Designing a nanobody against a Saliceae helical protein

The target is a bifunctional inhibitor/plant lipid transfer protein/seed storage helical domain-containing protein from Saliceae.

Target sequence: MARIVGFLILAISAQAMAKFDVDPHQCQVIFDNFPYCMDFLIGSNDWPSSQCCQRVYDFNALAEHGMGPRAICECIEIIIRTIPMKLRADRISDLPVRCNTHLSFPISEYMDCSSIN

Starting nanobody, numbered sequentially along the chain: QVQLQESGGGLVQAGGSLRLSCAASGHTSDLRQMGWFRQAPGKEREFVGAIWVRLGYASYADSVKDRFTISRDNAKNTVYLEMNNLKPEDTAVYYCAASHRFIIELDPGEEYDYWGQGTQVTVSS

All structures and binding outcomes here are computed predictions, not measurements.

What does F102H/G109P do to the starting binder? In CDR3, F102 rests against target A61, while G109 has no lasting contact. The predicted effect is positive, and both edits are kept. H102 only grazes target D58 and A61, and P109 stays clear of the target. Histidine may suit the acidic neighbour, or proline may stiffen the loop, but the trial cannot separate them.

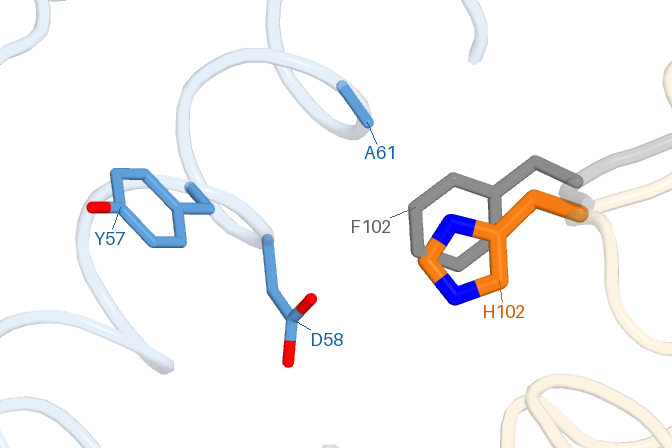
F102H near target Y57, D58 and A61, with the old side chain gray, the new one orange and target residues blue. Each close-up shows one of several predicted models, with close polar atoms joined by dashes; the discussion ignores those that don't recur across predictions.

How does R32E change the best design so far? Binder R32, in CDR1, has no steady hold on the target. This edit has a positive predicted effect and carries forward. E32 lies near target D58, where like charges should repel, so the contacts do not explain the gain.

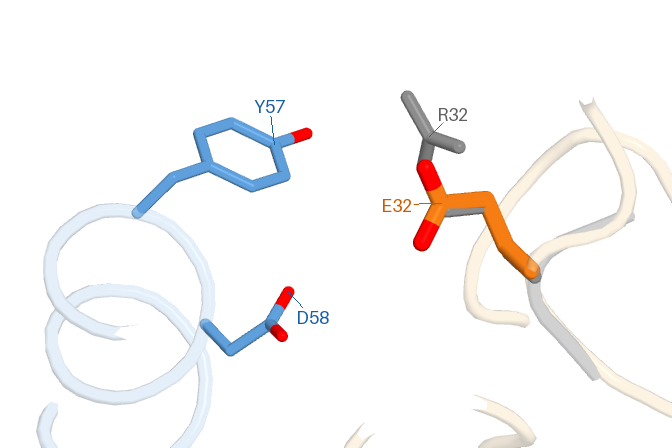
R32E beside target Y57 and D58.

What follows from L55V/I103V/I104K? Binder L55, in CDR2, packs against target V29, N33, D58, F59 and L62, and its backbone hydrogen-bonds to N33. In CDR3, I103 makes no regular contact and I104 leans on target H65. The predicted effect is strongly positive, so all three stay. V55 gives up F59 and L62 but keeps the rest, V103 remains free, and K104 still meets H65. Lysine may suit a partly exposed position better than isoleucine, though no single edit can be credited.

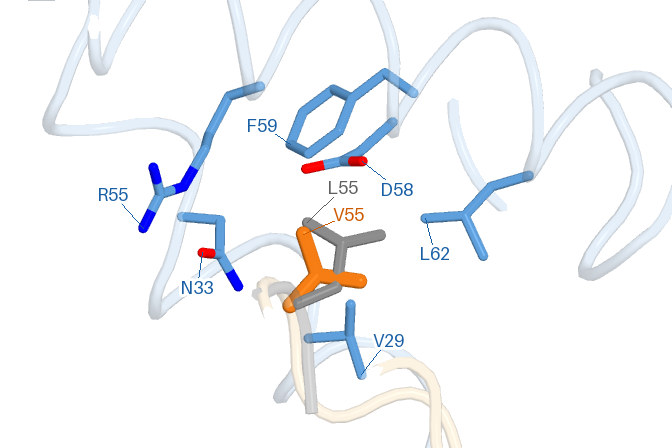
L55V among target V29, N33, D58, F59 and L62.

What happens with W52I alone? The binder's CDR2 tryptophan covers target A61 and L62. The predicted effect is strongly negative, and W52 stays. I52 touches D58 instead, and binder V55 loses its backbone bond to target N33. New hydrogen bonds, from binder E32 to target Y57 and binder R54 to the target Q54 backbone, do not compensate. In this setting, the smaller side chain probably leaves a hydrophobic patch poorly covered.

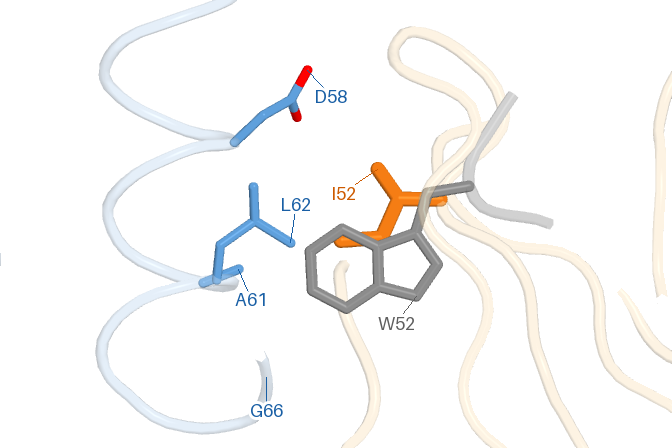
W52I with target D58, A61 and L62.

How does E32D/V55F/Y57L fare? Binder E32 is near target D58, V55 lies on V29, N33 and D58, and the binder's CDR2 Y57 spans target V29, L62, G66 and M67. The edits are dropped, with a large negative predicted effect. No reliable binding arrangement emerges. Phenylalanine might crowd position 55, or leucine might cover less surface than tyrosine.

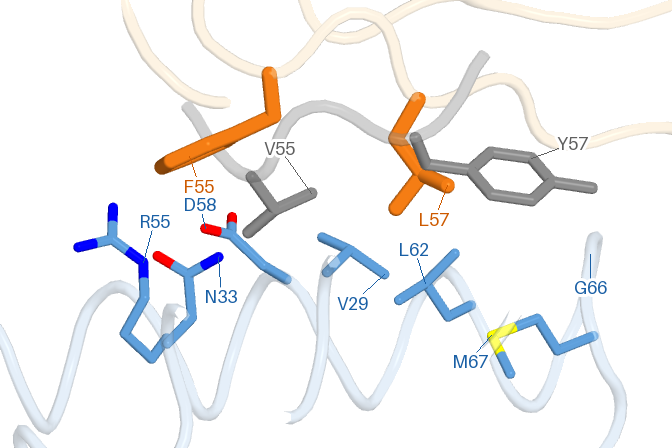
V55F and Y57L near target V29, N33, L62 and M67.

What about Q33E/V55L/S99A? Binder Q33 in CDR1 and S99 in CDR3 have no persistent contacts, while V55 sits against target V29, N33 and D58. Here the predicted effect is negative, and none is retained. L55 adds target F59, binder H102 gains a hydrogen bond to D58 and packing on A61, and E33 and A99 remain off the target. These contacts do not account for the loss, which might arise within the binder.

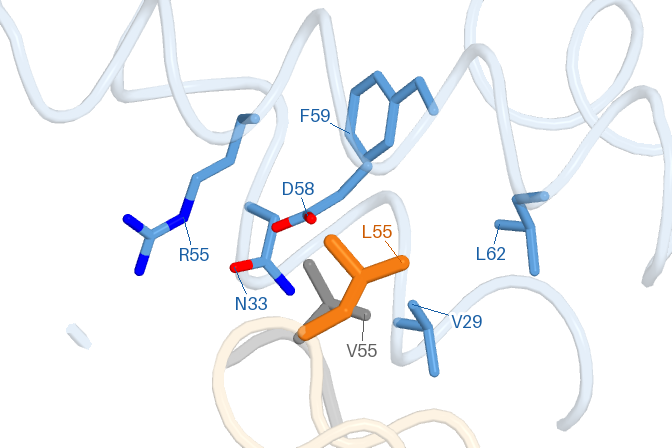
V55L beside target V29, N33, D58 and F59.

What does R54A/G56Y/Y57V do in CDR2? Binder R54 forms a salt bridge with target D58 and packs against Q54 and the like-charged R55. Binder G56 brushes target V29, and binder Y57 covers the patch around L62. The predicted effect is sharply negative, so the loop stays as it was. The variant cannot be placed with confidence. Alanine cannot make the salt bridge, valine covers little, and replacing glycine may strain the loop; any of these could contribute.

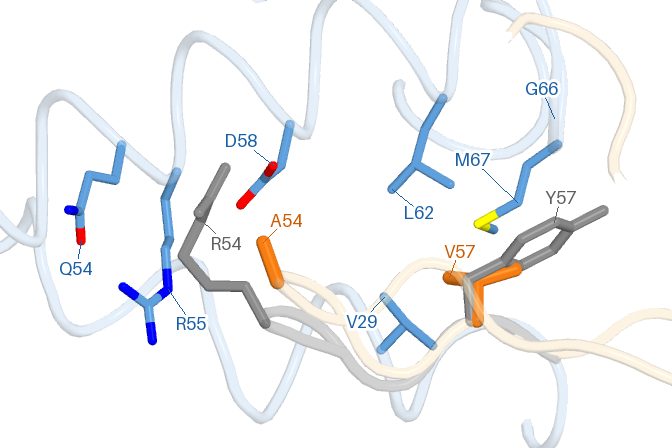
Y57V and R54A laid onto the earlier design's pose, near target Q54, D58, L62 and M67.

And R54E/G56S/Y57H? The same binder residues are replaced, with their contacts to target D58, V29 and the L62 patch. This set is also discarded for a strongly negative predicted effect. Its position on the target is uncertain. Glutamate would put a negative charge near D58, and histidine offers a smaller, more polar ring, both plausible costs.

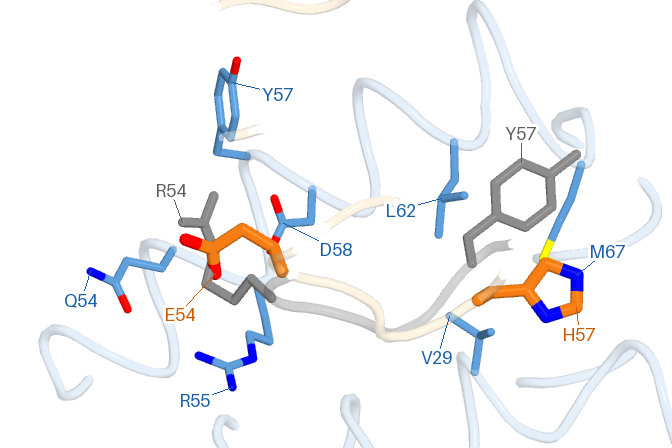
Y57H and R54E superimposed on the earlier design's pose, with target R55, D58, L62 and M67.

What comes of W52I/L106I? Binder W52 lies over target A61 and L62, and L106 in CDR3 has no settled contact. The predicted effect is negative by a wide margin, and neither edit stays. I52 reaches only L62, I106 stays away, and binder V55 loses its bond to target N33. Despite gains elsewhere, including a hydrogen bond from binder Y57 to the target M67 backbone, thinner coverage at position 52 again seems a likely cost.

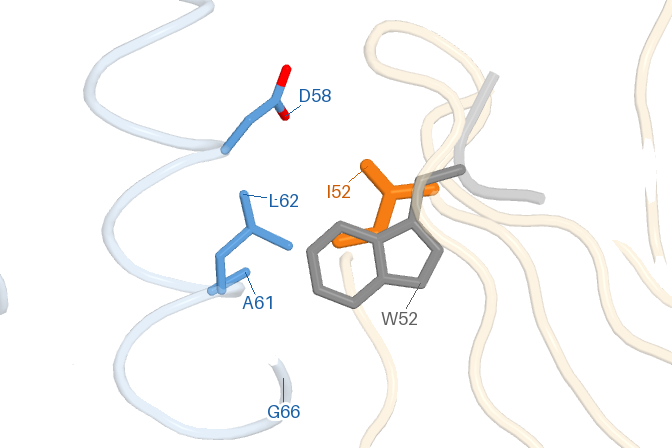
W52I near target A61 and L62.

How does R54F/G56S/Y57H compare? Binder R54 pairs with target D58, G56 skims V29, and binder Y57 lies across V29, L62, G66 and M67. A large negative predicted effect leaves the best design so far unchanged. No dependable complex is modelled. Phenylalanine supplies bulk without charge, so the missing salt bridge may matter, but the accompanying G56S/Y57H could equally be responsible.

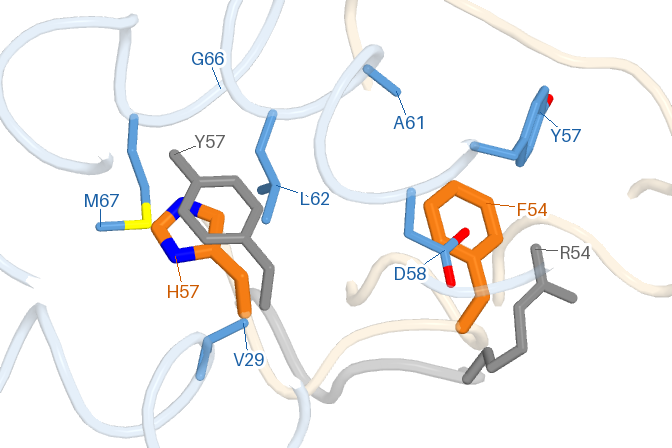
R54F and Y57H placed on the earlier design's pose, near target V29, D58, L62 and M67.

What results from W52I/R54Y/H102V? Binder W52 contacts target A61 and L62, R54 bridges to D58, and H102 lightly touches target Y57 and A61. The predicted effect is heavily negative, and the set is not kept. With no trustworthy placement to inspect, one can only suspect the combined loss of hydrophobic cover and charge pairing.

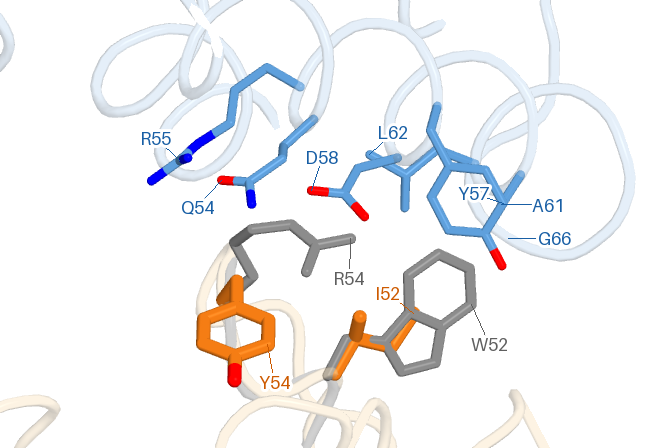
R54Y and W52I overlaid on the earlier design's pose, with target Q54, D58, A61 and L62.

What difference does K104H make? Binder K104 rests on target H65. The predicted effect is neutral, and lysine remains. H104 makes only glancing contact with H65, suggesting that neither close packing nor a full positive charge is essential here.

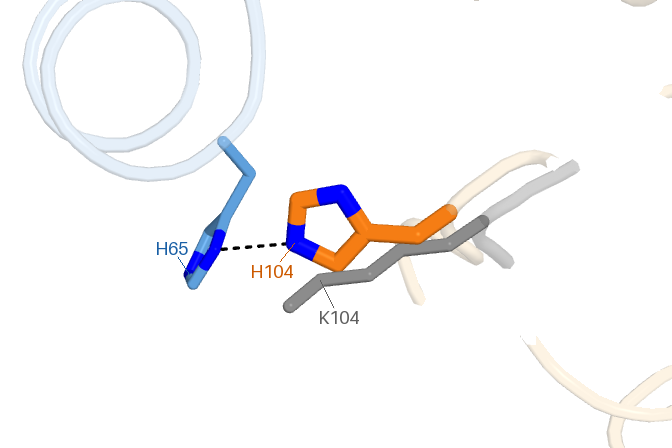
K104H next to target H65.

How does the binder respond to W52Y/V55Y/H102F? Its W52 meets target A61 and L62, V55 meets V29, N33 and D58, and H102 grazes target Y57 and A61. The predicted effect is strongly negative, so these edits are set aside. The binding geometry is unresolved. Both variants with an aromatic residue at binder position 55 fare badly, which hints at limited room, although both carry other edits.

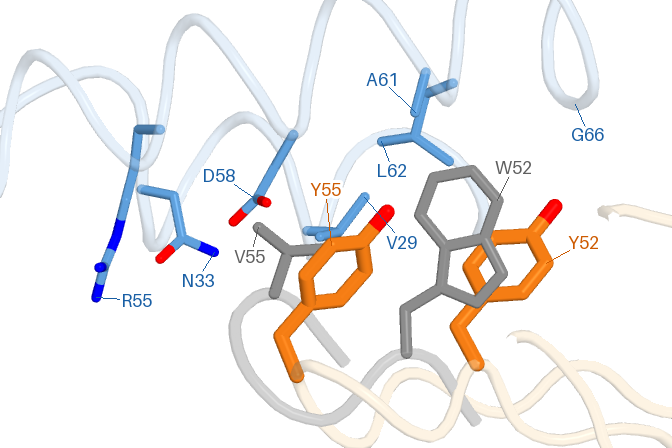
V55Y and W52Y near target V29, N33, A61 and L62.

What does W52I/E110G bring? Binder W52 sits on target A61 and L62, while E110 in CDR3 has no stable contact. With a large negative predicted effect, the pair is dropped. I52 touches D58 and L62 but misses A61, and G110 stays clear. Binder H102 gains contacts with target Y57 and D58, while V55 loses its bond to N33. Incomplete hydrophobic coverage may again be the cause.

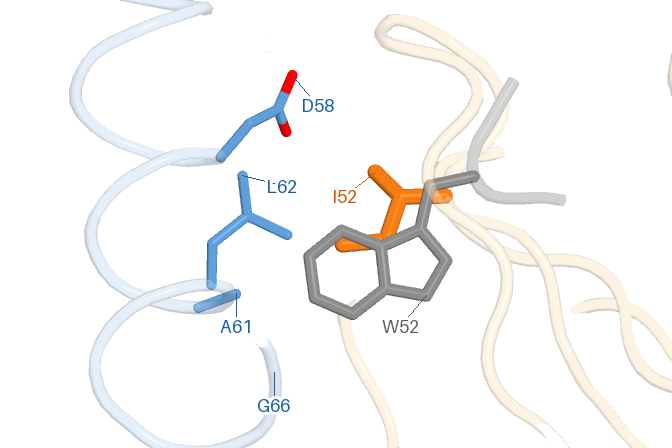
W52I beside target D58, A61 and L62.

What happens with W52I/V55L/E105S? Binder W52 covers target A61 and L62, V55 contacts V29, N33 and D58, and E105 in CDR3 makes no lasting contact. The predicted effect is positive, and all three are kept. I52 packs against D58, A61 and L62 together, while L55 extends to F59 and L62, though without the backbone bond to N33. S105 brushes target H65, and binder K104 no longer packs there. Binder R54 gains a hydrogen bond to the target Q54 backbone, and the H102 backbone gains one to target Y57. Leucine may fill space that the smaller isoleucine leaves open, but a contribution from E105S cannot be excluded.

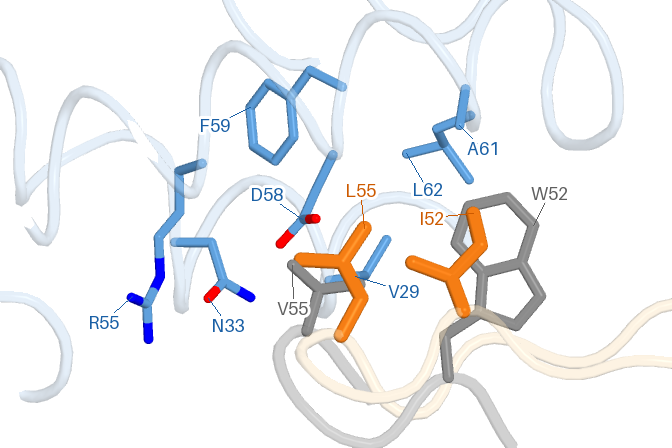
V55L and W52I against target V29, N33, D58, F59, A61 and L62.

That design is the best overall, with predicted binding far better than the start and a confidently modelled interface. It carries R32E/W52I/F102H/I103V/I104K/E105S/G109P, with position 55 back to leucine.

Final sequence: QVQLQESGGGLVQAGGSLRLSCAASGHTSDLEQMGWFRQAPGKEREFVGAIIVRLGYASYADSVKDRFTISRDNAKNTVYLEMNNLKPEDTAVYYCAASHRHVKSLDPPEEYDYWGQGTQVTVSS

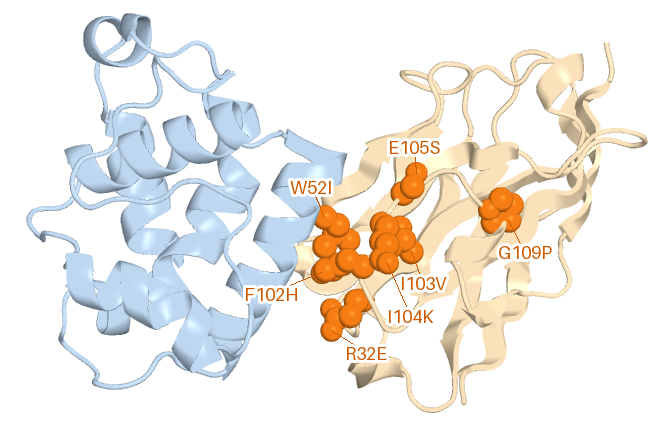
The final complex, with the target pale blue, the binder pale orange and side chains that differ from the start as orange spheres.

The predictions favor a binder whose CDR2 covers the target's helical hydrophobic surface at V29, F59, A61 and L62. Binder positions 52 and 55 appear best chosen together: tryptophan works with valine or leucine, whereas isoleucine succeeds only in the variant with L55 and S105. The favored designs keep binder R54 for the salt bridge to target D58, G56 in the loop, and binder Y57 over target L62, G66 and M67, although none of these was changed alone.

In the final model, binder E32 packs against target Y57, and H102 hydrogen-bonds to target Y57 and D58. Target H65 is held by backbone-mediated hydrogen bonds involving binder S59, V103 and K104, plus packing from L106; position 104 accepts lysine or histidine in the setting tested. The predictions argue against aromatic residues at binder position 55, replacing R54 and Y57 together, and shrinking W52 to isoleucine while position 55 is valine.